# Nanobody variants against a plasmid maintenance system killer protein

Target, plasmid maintenance system killer protein: MIRSFRDRRTALVWEGRQSRRLPPDIQSTALRELRMIAAAARLEDLRVPPNNRLEQLHGDRAGQHSIRINQQWRICFGWSEGGADDVEIVD

Starting nanobody (VHH): EVQLLESGGGEVQPGGSLRLSCAASGFSISSYFMSWYRQAPGKQREWVSTINADGYINYAESVKGRFTISRDNAKNTLYLQMSSLRAEDTAVYYCAAIRVPPRTLILLSYWGQGTLVTVKP

Co-folded model of the target and the binder:
Amino acid sequence: MIRSFRDRRTALVWEGRQSRRLPPDIQSTALRELRMIAAAARLEDLRVPPNNRLEQLHGDRAGQHSIRINQQWRICFGWSEGGADDVEIVD
Amino acid sequence: EVQLLESGGGEVQPGGSLRLSCAASGFSISSYFMSWYRQAPGKQREWVSTINADGYINYAESVKGRFTISRDNAKNTLYLQMSSLRAEDTAVYYCAAIRVPPRTLILLSYWGQGTLVTVKP
């Protein structure tokens, strides 16, 4: 499940609204990926489909994970106790 | 106390129909994103349909044209009308209520315990 978003532009995509701060052509795919995060009971659930390319992040984002929207865009999030925190669409 | 209670699941033949209900208590569904999710045996839980607080409706591609989401705000109840049912629709169906408060980014979310739908082979 999703417990929180990092910013309002990501929350707007979740709500099915266009965000002026994001390219319009990624927003339907981003919403599909957000719905996968919301439905997930375990982090490993997000390895399917493989196109998500679930990975653990390092450095400034140590402790976070990401799944892909496309080659440029991804969704970053923290994961604990069956839920995602600080969910953020990033390039 | 907040509660979501699904009902209307059961066994059905292929091509049949069922109507699921989700009765909410402790909050008004009119201000929430009301959704159906499902989980087939051994599979991940997947999104089925959402009706937004403003009434906008979306469906997963696998159910489009066969399922209809609706709500009755006066009865505080969400519905899923399922028709042309197939074996792959066999799952536990969950009701979810989610709201993003305008002043915070912390979601209010509630989930039901689910109702089983079995489409016979």

The site combined the target's N-terminal loop, Met1 to Asp7, with helical surfaces carrying Arg8, Trp14, Glu15, Arg35, Ala39 and Asp45. In the starting design, the binder's CDR3 paired with the backbone of that loop and reached Trp14, CDR1 and CDR2 met Glu15, and framework residues lay against Arg35, Ala39 and Asp45. Residues are numbered sequentially along each chain, not by an antibody scheme.

All structures and binding effects described here were computed, and none was measured. Each mutant was made from, and compared with, the best design up to that point, called the current lead.

## 1. Isoleucine in place of Leu105

Isoleucine in place of Leu105, in the binder's CDR3, gave a large predicted loss. Leucine had rested against target Phe5, Asp7 and Arg8 and shared a backbone hydrogen bond with Phe5. The mutant could not be placed reliably on the target, so the cause was uncertain, although branching next to the backbone may have disturbed the pairing.

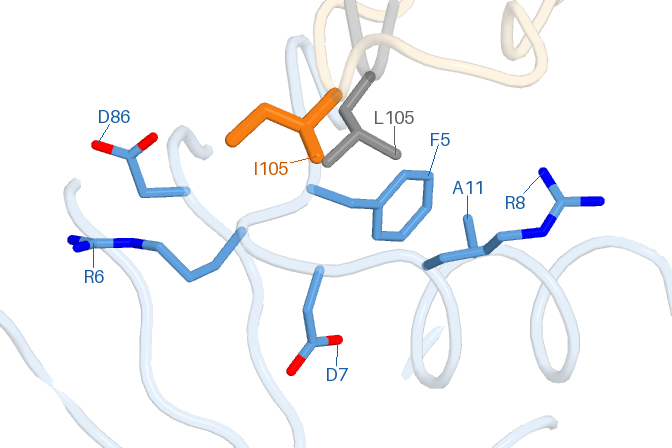
Isoleucine (orange) in place of binder Leu105 (gray), with target residues including Phe5, Asp7 and Arg8 in blue. These views use one predicted model apiece and draw its polar contacts as dashes; the text goes by what most predictions agree on, which may be fewer bonds.

## 2. Glutamate in place of Asn58

With glutamate in place of Asn58 in CDR2, predicted affinity rose, and this mutant became the current lead. Asparagine had only grazed target Arg35, whereas the longer, negatively charged glutamate formed a salt bridge with it. That apparently outweighed the loss of a hydrogen bond from binder Asn52 to the backbone of target Glu15.

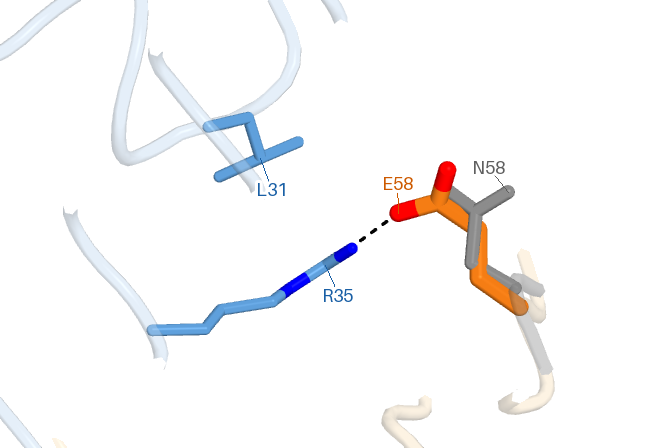
Glutamate in place of binder Asn58, with target Leu31 and Arg35.

## 3. Phenylalanine in place of Leu107

The mutant with phenylalanine in place of Leu107, in CDR3, ranked far lower. Leucine had fitted against target Ile2, Arg3, Ser4 and Phe5, with its backbone hydrogen-bonded to that of Arg3. No dependable binding geometry emerged for the mutant; the rigid ring may have been too bulky for this space.

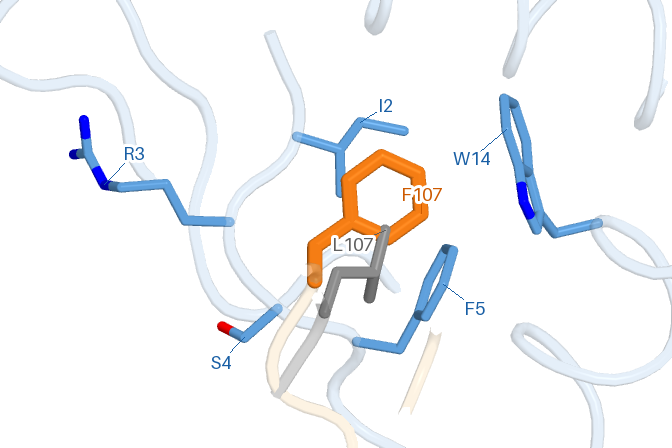
Phenylalanine in place of binder Leu107, with target Ile2 to Phe5 and Trp14.

## 4. Histidine in place of Phe33, valine in place of Leu107

Histidine in place of Phe33 in CDR1, together with valine in place of Leu107, left predicted affinity about level, and neither was kept. Histidine retained the contact with target Glu15 and added a hydrogen bond to it. The shorter valine preserved the backbone bond to target Arg3 but no longer reached Ser4.

Elsewhere, binder Asn52 regained its hydrogen bond, binder Val100 met target Phe5, and binder Arg45 lost its hold on target Ala39. Gains and losses may have cancelled.

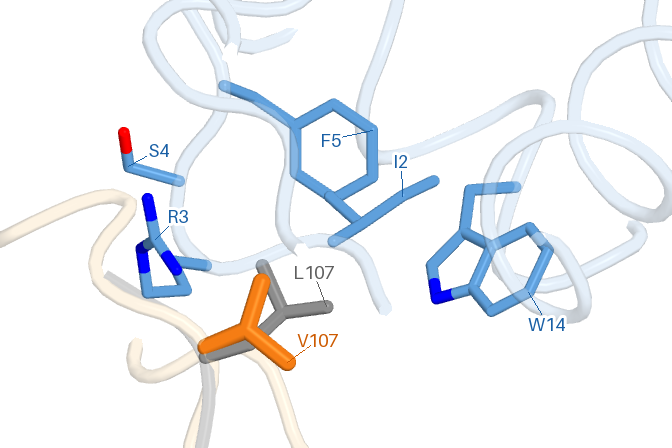
Valine in place of binder Leu107, with target Ile2 to Phe5 and Trp14.

## 5. Lysine in place of Leu107

Lysine in place of Leu107 made the nanobody far less likely to bind, by the model. No trustworthy complex was obtained. Leucine's neighbours had included target Ile2 and Phe5, so a charge would plausibly be unwelcome among these nonpolar side chains.

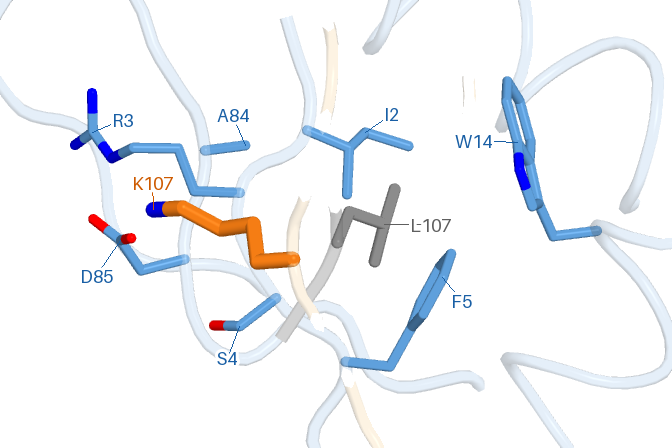
Lysine in place of binder Leu107, laid onto the earlier design's pose, with target residues including Ile2, Arg3, Phe5 and Trp14.

## 6. Glutamine in place of Phe33

Glutamine in place of Phe33 brought a large predicted gain and joined Glu58 in the current lead. Phenylalanine had leaned on target Glu15, while glutamine lay against Trp14, and binder Val100 gained contact with target Phe5. A slimmer, flexible side chain may have suited this helix better than an aromatic ring beside a carboxylate.

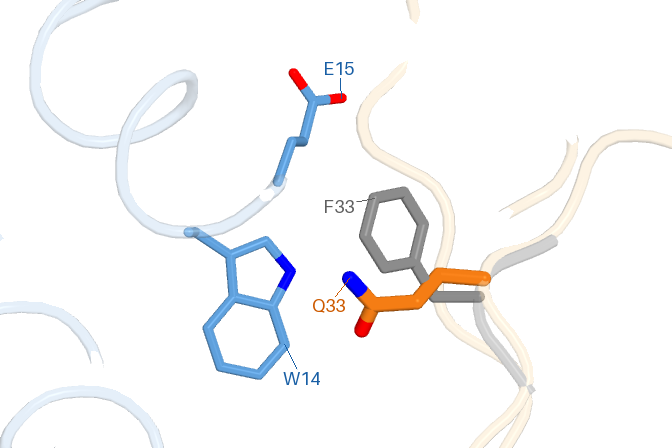
Glutamine in place of binder Phe33, with target Trp14 and Glu15.

## 7. Arginine in place of Glu58

With arginine in place of Glu58, predicted affinity fell sharply. The salt bridge to target Arg35 gave way to two positive charges close together, making repulsion the likely explanation. A backbone hydrogen bond from binder Thr104 to target Arg8 also disappeared.

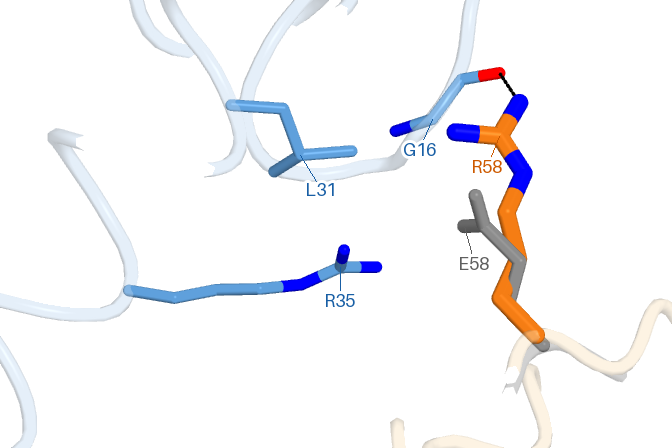
Arginine in place of binder Glu58, with target Gly16, Leu31 and Arg35.

## 8. Arginine in place of Leu105

Arginine in place of Leu105 was far inferior by the score. It kept the backbone bond and packing with target Phe5, but left Asp7 and Arg8 for Arg6. A new hydrogen bond to the Arg6 backbone apparently could not make up for the lost packing and the like charge nearby. Binder Thr104 again lost its bond to target Arg8.

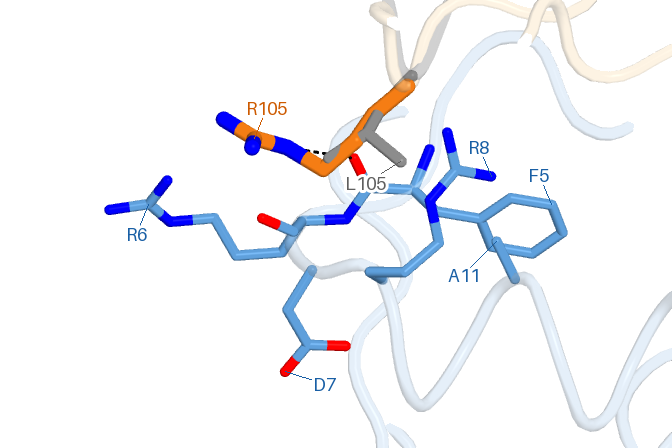
Arginine in place of binder Leu105, with target Phe5 to Arg8 and Ala11.

## 9. Lysine in place of Asn52, tyrosine in place of Leu105

Combining lysine in place of Asn52, in CDR2, with tyrosine in place of Leu105 produced a large predicted loss. In the current lead, Asn52 was hydrogen-bonded to the backbone of target Glu15, and Leu105 lay along the N-terminal loop. Both replacements were larger and could have caused crowding, but the mutant's placement was uncertain and neither swap could be singled out.

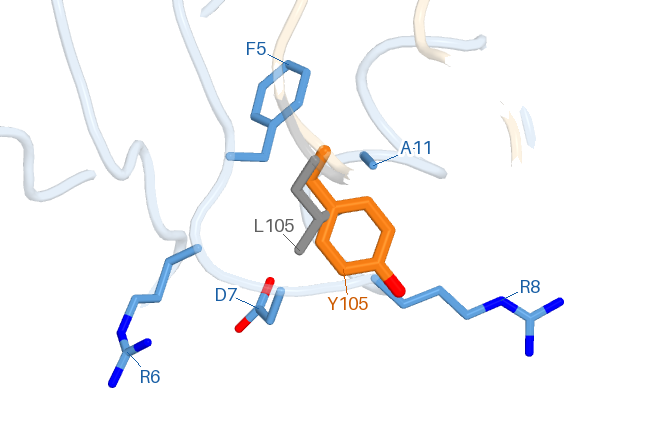
Tyrosine in place of binder Leu105, with target Phe5 to Arg8 and Ala11.

## 10. Methionine in place of Gln33 and Leu105

With methionine in place of both Gln33 and Leu105, the mutant ranked lower. Met33 touched target Trp14 as glutamine had. Met105 held on to target Phe5, including the backbone bond, but lost Asp7 and Arg8, and binder Thr104 lost its bond to Arg8. The contacts pointed toward position 105, though the swaps were not tested separately.

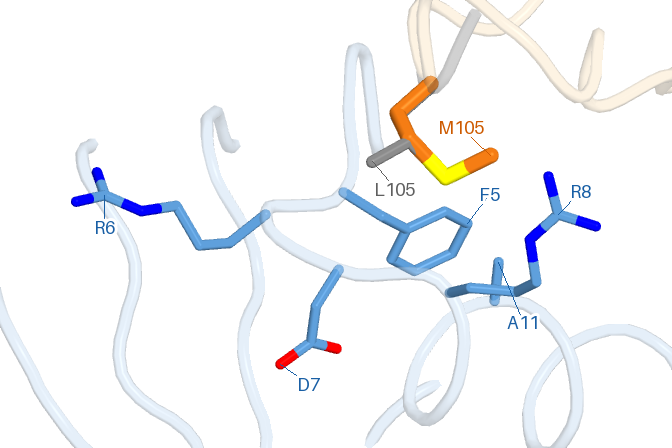
Methionine in place of binder Leu105, with target Phe5 to Arg8 and Ala11.

## 11. Isoleucine in place of Val100

Isoleucine in place of Val100, in CDR3, made no clear difference to the ranking and was not retained. It kept valine's contacts with target Phe5 and Glu15 and extended to Ala11. The added packing may have been offset by a lost backbone hydrogen bond from binder Pro102 to target Arg8.

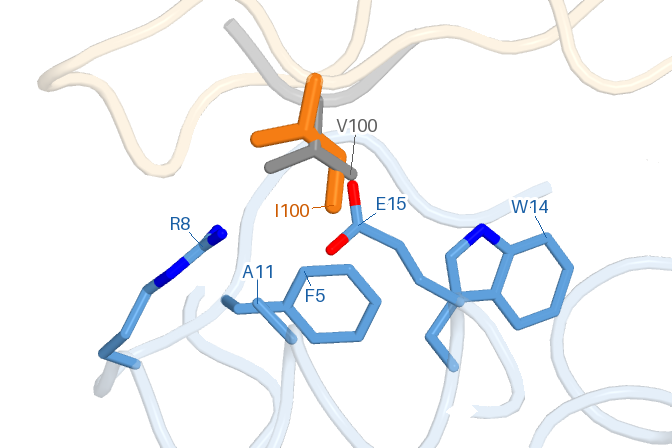
Isoleucine in place of binder Val100, with target Phe5, Arg8, Ala11, Trp14 and Glu15.

## 12. Methionine in place of Ile98, leucine in place of Pro101

Two CDR3 swaps, methionine in place of Ile98 and leucine in place of Pro101, were together superior by the score, and both entered the current lead. Methionine lay against target Trp14, as isoleucine had. Proline had only brushed target Arg8, and leucine made no lasting contact. Binder Leu107 gained packing with target Trp14 while giving up packing with Arg3 and Ser4.

The loop may have resettled, but the contacts did not clearly explain the gain or assign it to either swap. The bond from binder Thr104 to target Arg8 was lost here too, suggesting that it was dispensable.

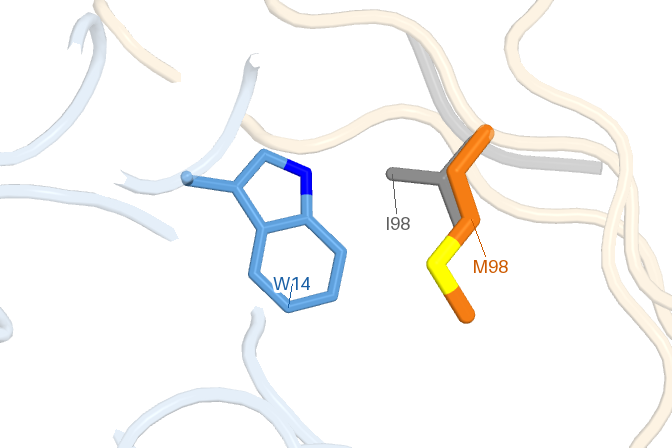
Methionine in place of binder Ile98, with target Trp14.

## 13. Isoleucine in place of Val100, alongside Met98 and Leu101

In the altered CDR3, isoleucine in place of Val100 again left predicted affinity essentially unchanged, and valine stayed. Isoleucine added target Ala11 and Trp14 to its Phe5 and Glu15 contacts, while binder Gln33 lost Trp14. The two binder side chains may have competed for the same surface.

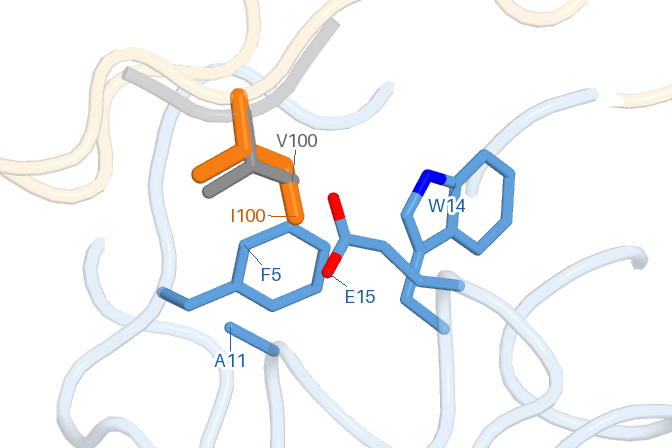
Isoleucine in place of binder Val100, with target Phe5, Ala11, Trp14 and Glu15.

## 14. Phenylalanine in place of Glu58

Phenylalanine in place of Glu58 ranked about equal to the current lead, which kept glutamate. The salt bridge with target Arg35 was exchanged for packing against the same residue. Aromatic rings can interact favorably with arginine, which may explain why a negative charge was not required.

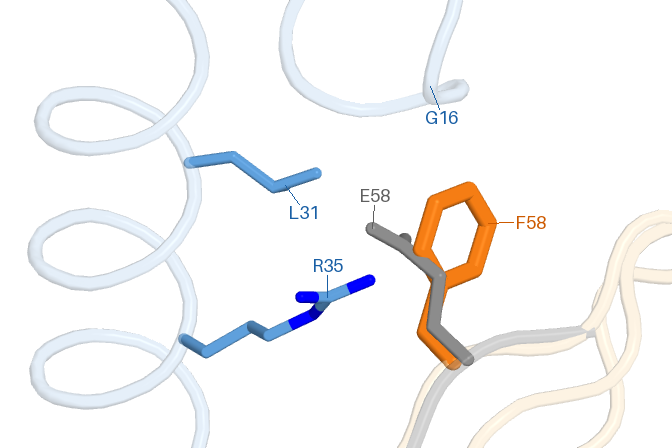
Phenylalanine in place of binder Glu58, with target Gly16, Leu31 and Arg35.

## 15. Leucine in place of Gln33

Leucine in place of Gln33 gave neither a clear predicted gain nor a loss and was not carried forward. Both side chains rested on target Trp14, suggesting that shape mattered more than glutamine's amide. Elsewhere, binder Asp54 gained a salt bridge with target Arg17, and binder Arg45 lost its hydrogen bond to the backbone of target Ala39.

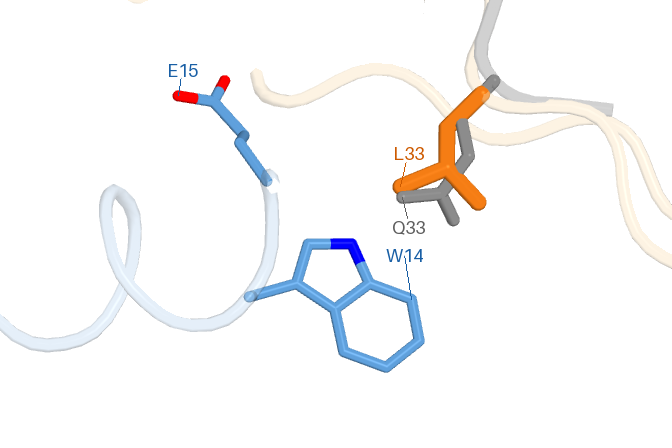
Leucine in place of binder Gln33, with target Trp14 and Glu15.

## 16. Lysine in place of Ile106

With lysine in place of Ile106, in CDR3, the nanobody was about as likely to bind, by the model, and the swap was not kept. Either residue made only glancing contact with target Arg3 and Ser4. Side chains alternate direction along an extended strand, so this one probably faced solvent while its neighbours faced the target.

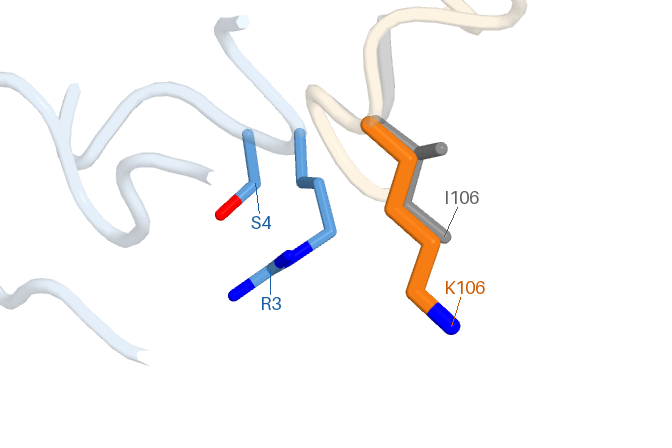
Lysine in place of binder Ile106, with target Arg3 and Ser4.

## The best design and what the predictions favored

Mutant 12 was the best design overall: EVQLLESGGGEVQPGGSLRLSCAASGFSISSYQMSWYRQAPGKQREWVSTINADGYIEYAESVKGRFTISRDNAKNTLYLQMSSLRAEDTAVYYCAAMRVLPRTLILLSYWGQGTLVTVKP

It carried glutamine in place of Phe33, glutamate in place of Asn58, methionine in place of Ile98 and leucine in place of Pro101. It ranked far higher than the starting design, and its interface was predicted with confidence.

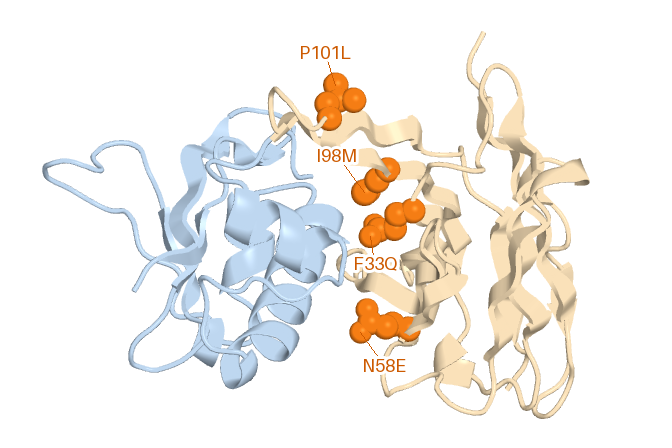
The whole final complex, with the target pale blue, the binder pale orange and the side chains that differ from the start as orange spheres.

The predictions favored a CDR3 that paired its backbone with target Arg3 and Phe5, with leucine at binder positions 105 and 107. Met98 and Val100 extended the nonpolar contact over target Trp14 and Phe5, although Met98 was supported only together with Leu101. The binder's framework residues Tyr37, Gln44, Arg45 and Trp47 also contacted the target but were never varied.

At binder position 33, the predictions favored a medium-sized, nonaromatic side chain against target Trp14, with glutamine and leucine about equal. At position 58 they favored a partner for target Arg35, either glutamate or phenylalanine. Position 106 tolerated lysine, and enlarging Val100 to isoleucine brought no predicted benefit.

The changes to avoid, by the model, were positive charge at binder positions 58, 105 or 107 and phenylalanine at 107. Every mutant that replaced Leu105 ranked lower, even with the isomer isoleucine, suggesting that this target required a particular shape there as well as nonpolar character.